Designing a nanobody against an AsnC family regulator

How can a binder cover greasy side chains while satisfying the charged and polar groups among them? That is the problem at this site on an AsnC family transcriptional regulator from Lentibacter, where a helix mixes leucines with glutamate, lysine and tyrosine beside a beta strand. Every structure and binding effect described here is computed, and none is measured.

Target sequence: MSDCVFVQLRCKPGTTYKVAEALLLKELHSELYSTSGEWDLLLKVYVPKGEDVGKFVNERLLDVVGIERSLTTLTFKAF

Starting nanobody: QVQLQESGGGLVQPGGSLTLSCAASGYDDSIVAMGWFRQAPGKENEGVAAIVTDDDSTTYADSVKGRFTISRDNAKDTVYLRMNSLKPEDTAIYYCASLNEDSSGRFYWAYWGQGTQVTVSS

Predicted starting complex, target first:
């Protein structure tokens, strides 16, 4: 079973949909939401067991044009 | 509410070209992008190209950059995938799909066509 983490993204102005399509084209079996406030996108990411979470996420974000900042949130328990 | 229908698949020799079409019927204003996926026998579905309906900005998988071009004809509700310099590894069923954003802000591939077979062999 994969572990689940959440990633918030801040995108350059005008690029949110381009960033969204690029992420979803990569066949990430994740949920993706547009959000209000300081962050533009919220991504649910399944990380394969045994993978380094930071490395796994960063490798898949590095080539996506339009991302200014990201924040990865680990989870402890689902209720 | 939307139906997608692919066409243009077929058998082609390596180095050849094909253009796929995806005709949309119906309407859904939550569609924000259109895309092409492909699935080779025994392999997982792979994203190929996508185009944002708002500004026609495009994204391509690394494996097809420089060879494939996605475009739209807004008047005909049709999306195209022009495939040049085809290789045997491009052999797959190609699917058209819509990327939708619902009222909660969730993005998902909502509508899918039935697929069109592309075979690249001598």

Numbering runs sequentially along each chain, without an antibody scheme. In the starting model, the binder's CDR2 loop lies against the target helix around E21, CDR1 meets target Y17, and CDR3 spans the helix and the strand from L32 to S34. Each round makes one swap in the template, the best binder so far.

1. What does T59L do in CDR2? Result: predicted binding is weaker. The threonine hydrogen-bonds to target E21 and rests against E21, A22 and L25. Leucine has no hydroxyl to offer the glutamate, which may explain the decline, though the variant cannot be placed reliably enough to tell.

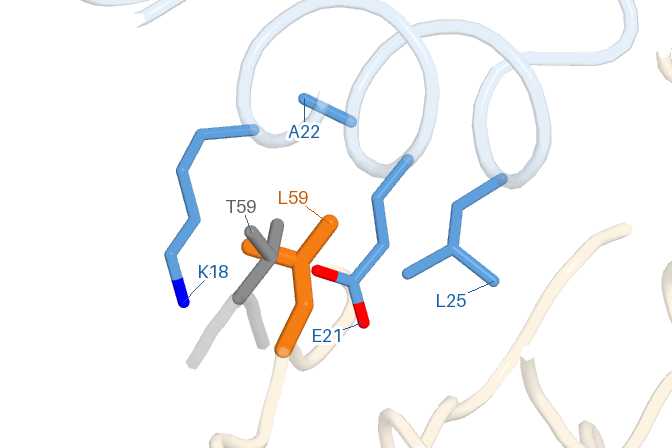
T59L beside target K18, E21, A22 and L25, with the old side chain gray, the new one orange and target residues blue. The close-ups each come from a single predicted structure, whose polar contacts are dashed; only those that persist from model to model count as bonds in the text.

2. How does V52A, also in CDR2, fare? Result: it ranks worse. Valine lies against target Y17, K18 and E21. Alanine is shorter by two methyl groups and probably covers less of the helix, but the model leaves its position uncertain.

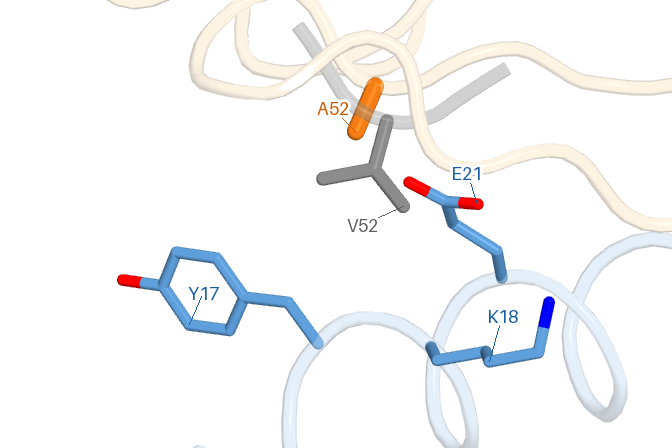
V52A with target Y17, K18 and E21.

3. What happens with F107I in CDR3? Result: predicted binding is far stronger, and this becomes the template. Isoleucine keeps the phenylalanine's contacts with target Y17, A20, L24 and L32, including the backbone hydrogen bond to L32, while giving up Y33, S34 and L41. Elsewhere, binder F37 and W109 reach target L28, binder E101 settles against Y17, and binder E44 is no longer near the like charge of target E27, although binder T59 loses its packing on E21. The smaller side chain may let the whole nanobody seat more comfortably.

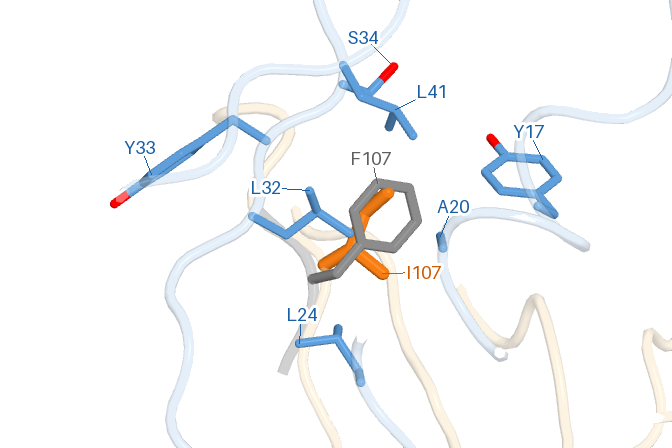
F107I among target Y17, A20, L24, L32, Y33, S34 and L41.

4. Does S104G in CDR3 make a difference? Result: the design ranks about the same, so the template stands. Serine only grazes target Y33, as does glycine, which suggests that the hydroxyl adds little to the interface.

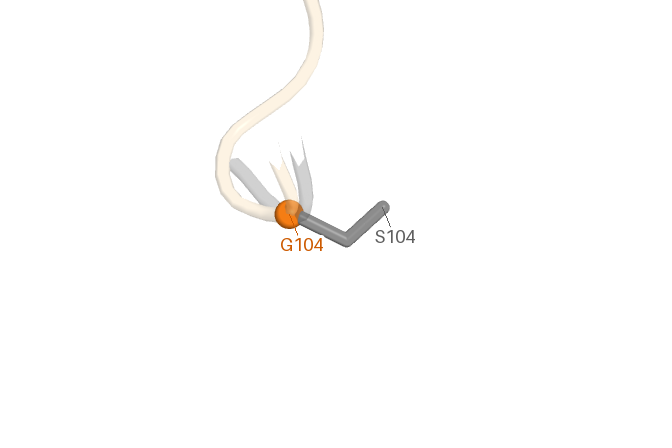
S104G, with no target residue near enough to draw.

5. What about A33S in CDR1? Result: the modelled interaction gets stronger, and the swap joins F107I in the template. Alanine hardly reaches target E21, whereas serine presses against it and forms a hydrogen bond. A carboxylate at an interface needs partners to replace displaced water, and the hydroxyl plausibly supplies one with little added bulk.

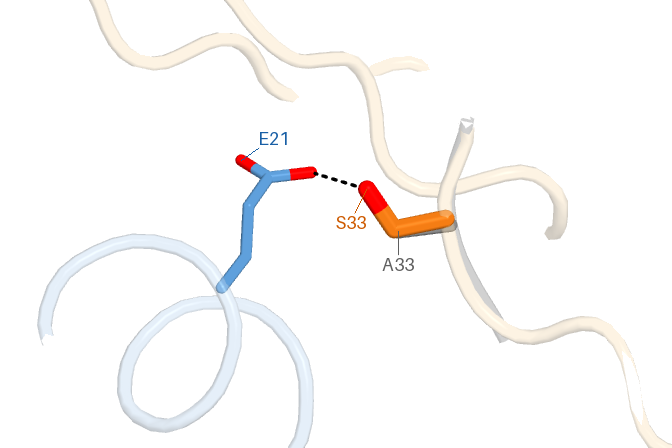
A33S next to target E21.

6. How does the model judge L99F in CDR3? Result: it ranks far worse. Both side chains contact target E21 and L24, but their surroundings shift. Binder F37 and N45 leave target L28, and binder S33 no longer packs against E21. New contacts, including binder F37 with target E27, do not compensate. The ring may be too bulky to preserve the fit.

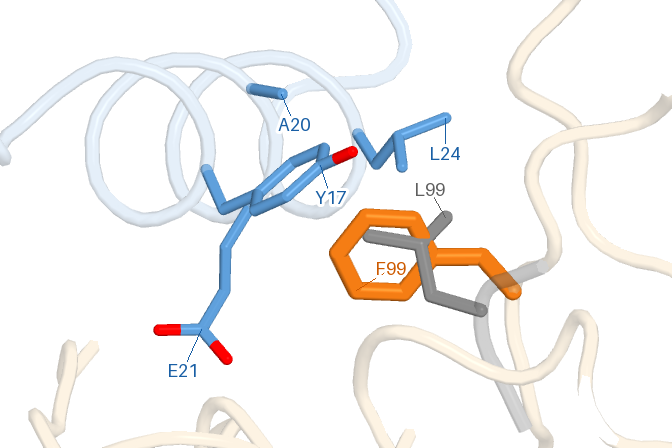
L99F with target Y17, A20, E21 and L24.

7. What follows from A50H in CDR2? Result: the variant is far less likely to bind, by the model. The alanine's methyl group nestles against target E21 and L25. There may be no room for a histidine ring, although no dependable arrangement of the complex emerges to confirm this.

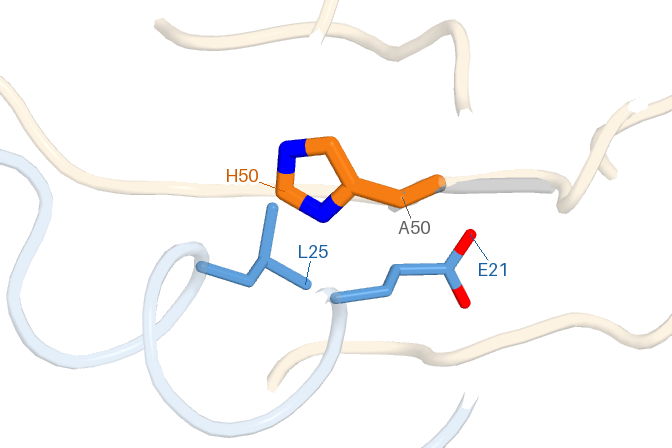
A50H laid onto the template's pose, with target E21 and L25.

8. Does S104T change the picture? Result: it is predicted to be tolerated, with no real gain, and serine stays. Threonine adds a methyl group but still only brushes target Y33, consistent with a position on the fringe of the interface.

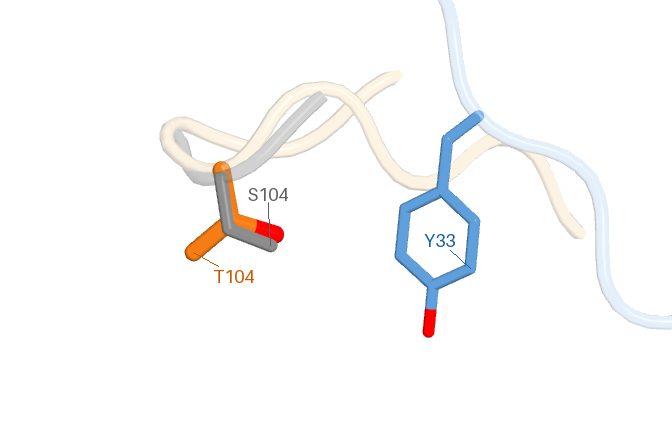
S104T near target Y33.

9. What is the effect of S57N in CDR2? Result: predicted binding is essentially unchanged, and the swap is not kept. Serine skims target K18 and E21, while asparagine makes fuller contact with K18, and binder T59 regains its packing against E21. Added contact does not necessarily improve a design.

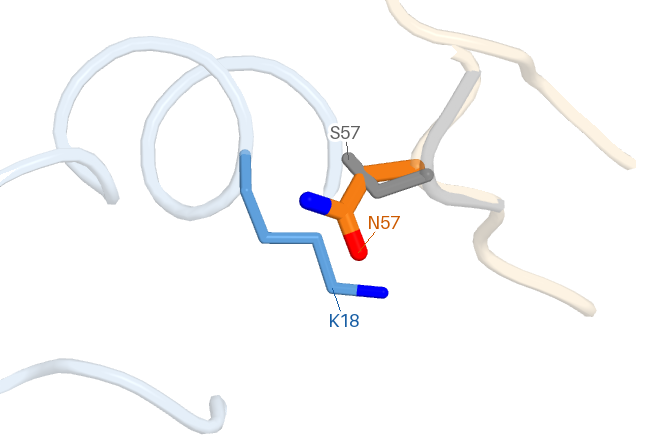
S57N beside target K18.

10. How does E101S in CDR3 turn out? Result: the modelled interaction gets far weaker. The glutamate hydrogen-bonds to target Y17 and S34 and leans on Y17, bridging helix and strand. Serine scarcely reaches Y17, and binder G105 also loses a hydrogen bond to S34. Though polar, serine seems too short to span the gap.

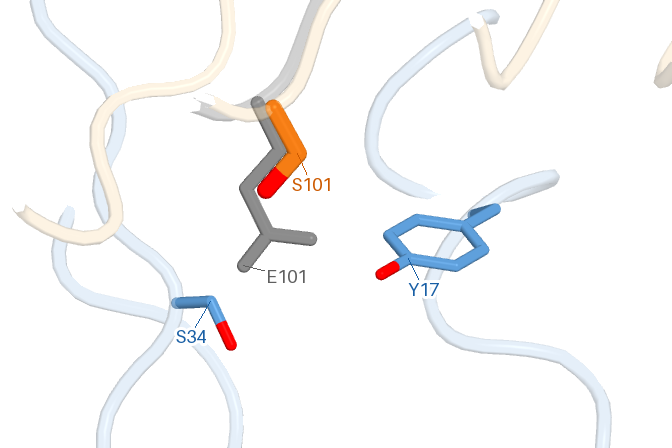
E101S with target Y17 and S34.

11. What comes of I107V? Result: it ranks worse. Valine retains the backbone hydrogen bond to target L32 and the contact with L24, but loses isoleucine's reach to Y17 and A20. Together with round 3, this suggests a preferred size and shape, with phenylalanine too bulky and valine too short.

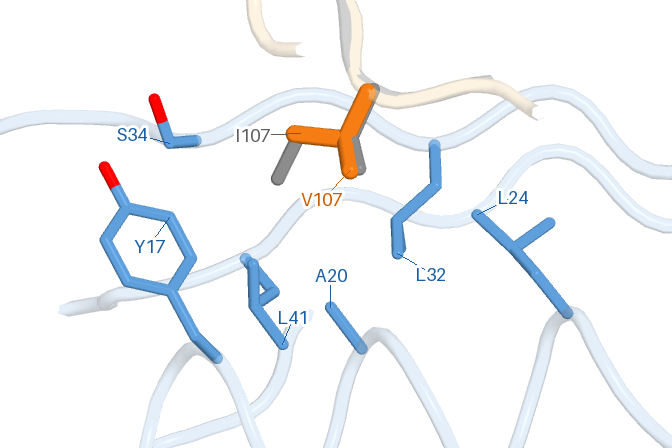
I107V among target Y17, A20, L24, L32, S34 and L41.

12. Where does V32Y in CDR1 lead? Result: predicted binding is far weaker. Tyrosine meets target Y17, as valine does, and binder I107 and W109 pick up contacts. However, binder F37 and N45 part from target L28, and binder A50 from L25. The larger residue may tilt the nanobody away from that end of the site.

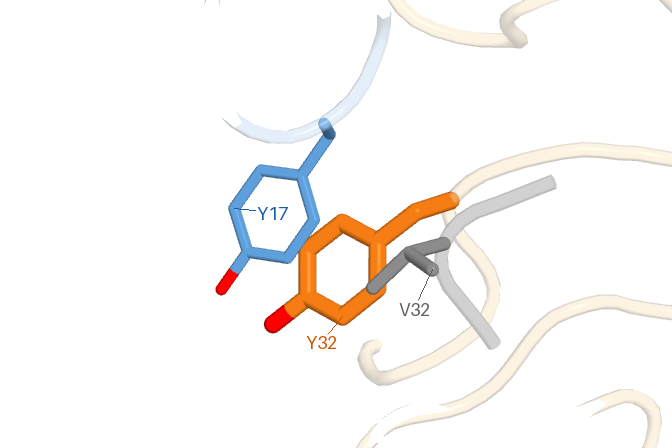
V32Y beside target Y17.

13. How does the design respond to R106I in CDR3? Result: the swap is predicted to be very damaging. Either residue lies against target Y33, but the neighbours change. Binder G105 loses a hydrogen bond to target S34, and binder I107 trades its packing against Y17 for L32 and S34. Isoleucine branches close to the backbone and may distort this stretch of loop.

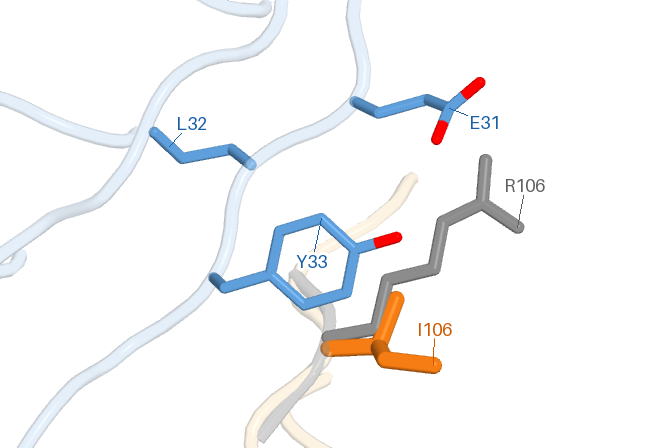
R106I with target E31, L32 and Y33.

14. What does S104G do now that the template carries A33S? Result: the ranking again holds about level, and the template is unchanged. With or without a side chain, this position has only glancing contact with target Y33.

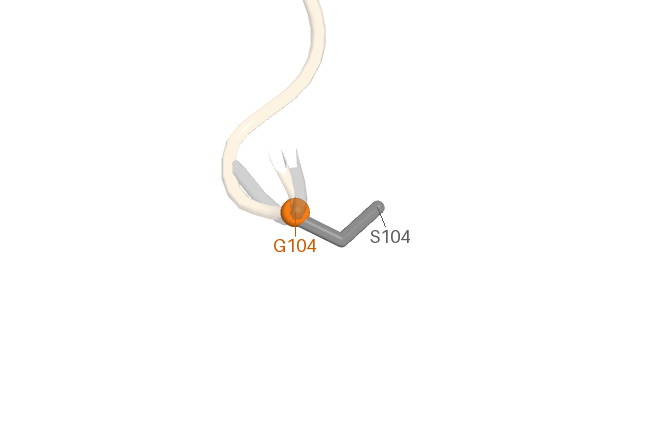
S104G, with no target residue within drawing range.

15. How does A50P compare with the template? Result: it ranks far worse. Alanine's fit against target E21 and L25 gives way to a complex that the model cannot settle. Proline is larger, restricts the backbone and removes its amide hydrogen, any of which could upset a snug position.

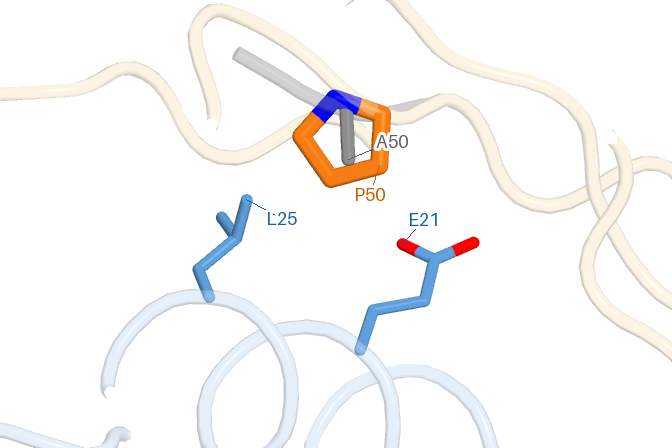
A50P with target E21 and L25.

16. What does W109I bring to CDR3? Result: by the model, binding becomes far less likely. Tryptophan covers target L24 and L28 and hydrogen-bonds to the L24 backbone, whereas isoleucine keeps only the packing against L24. Binder F37 and N45 also lose L28, binder I51 loses its backbone hydrogen bond to E21, and binder E44 again approaches target E27. Both the breadth of the indole and its NH probably matter.

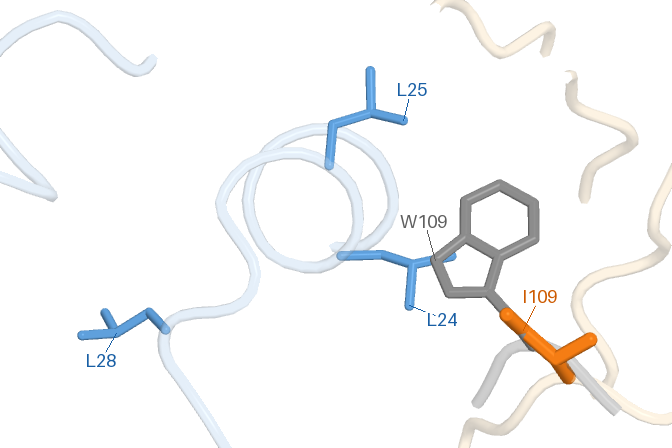
W109I with target L24, L25 and L28.

17. And Y108F, one position over? Result: the modelled interaction stays much the same, so tyrosine remains. Both rings make only marginal contact with target L24, and the hydroxyl appears dispensable.

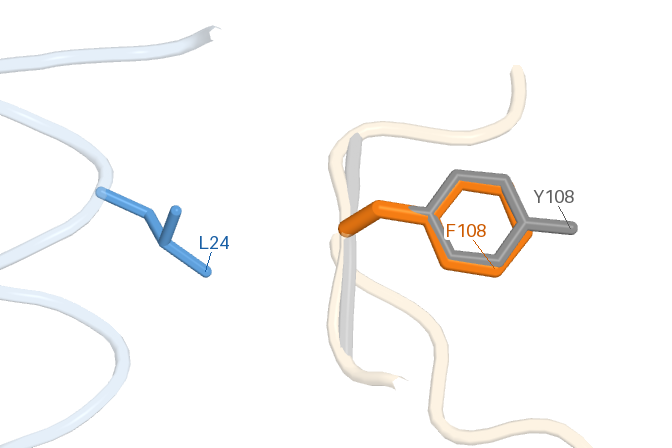
Y108F near target L24.

18. What happens with L99P? Result: predicted binding is far weaker. Leucine sits against target E21 and L24, while the proline variant has no trustworthy placement. Proline probably sacrifices that reach and may also bend the base of CDR3. Since phenylalanine fares badly too, being nonpolar is apparently not enough here.

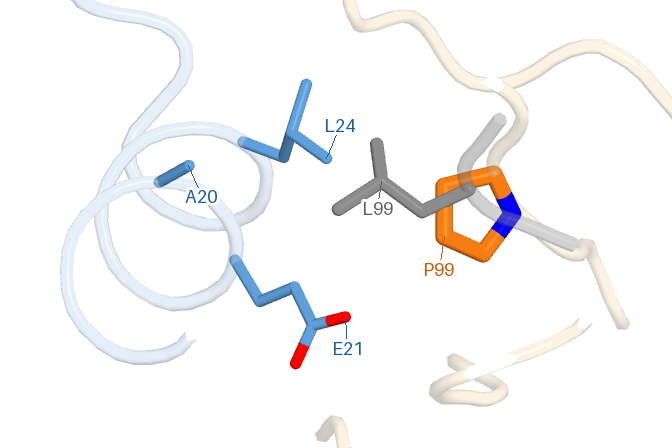
L99P with target A20, E21 and L24.

19. How does A50K fare? Result: it is predicted to be severely damaging. Lysine could in principle pair with target E21, which alanine contacts along with L25, but the model finds no convincing way to dock it. As with histidine and proline, a shortage of space is a reasonable inference.

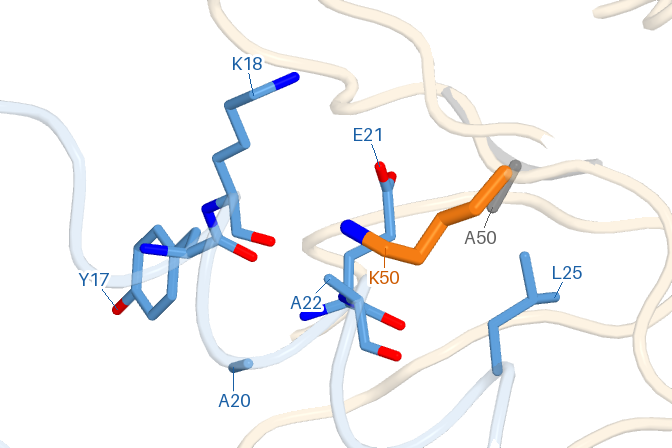
A50K laid onto the template's pose, with target Y17, K18, A20, E21, A22 and L25.

The best design carries F107I and A33S. It ranks far better than the starting nanobody, and its interface is predicted with confidence.

Final sequence: QVQLQESGGGLVQPGGSLTLSCAASGYDDSIVSMGWFRQAPGKENEGVAAIVTDDDSTTYADSVKGRFTISRDNAKDTVYLRMNSLKPEDTAIYYCASLNEDSSGRIYWAYWGQGTQVTVSS

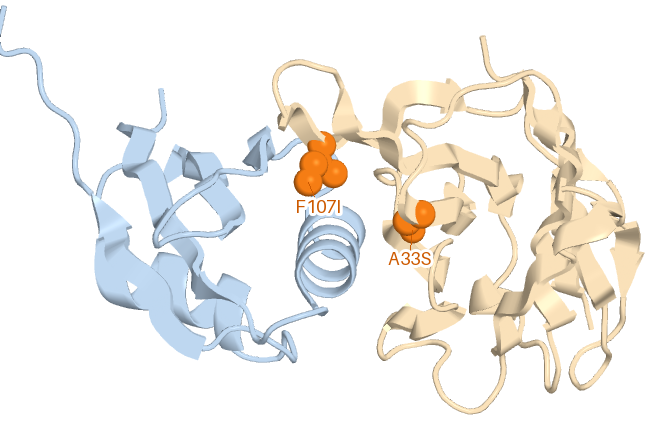
The final complex, with the target pale blue, the binder pale orange and the side chains changed by A33S and F107I as orange spheres.

So what does this target want? The predictions favor compact hydrogen-bond donors around target E21, supplied by binder S33 and T59 and the backbone of I51 and V52. Nearby, they favor a tiny alanine at binder position 50 and valines at 32 and 52 against the helix.

In CDR3, the predictions favor medium aliphatic side chains against target L24: leucine at 99 and isoleucine at 107. Binder W109 extends that cover to target L28, joined by framework F37, N45 and W112. Toward the strand, binder E101 bridges target Y17 and S34, binder R106 lies against Y33, and the backbones of binder G105 and I107 pair with S34 and L32.

Binder positions 57, 104 and 108 accept the modest swaps tried, without predicted benefit. The changes to avoid, by the model, are extra bulk at 32, 50 or 99, proline at 50 or 99, shorter side chains at 52, 101 or 107, and aliphatic replacements at 59, 106 or 109.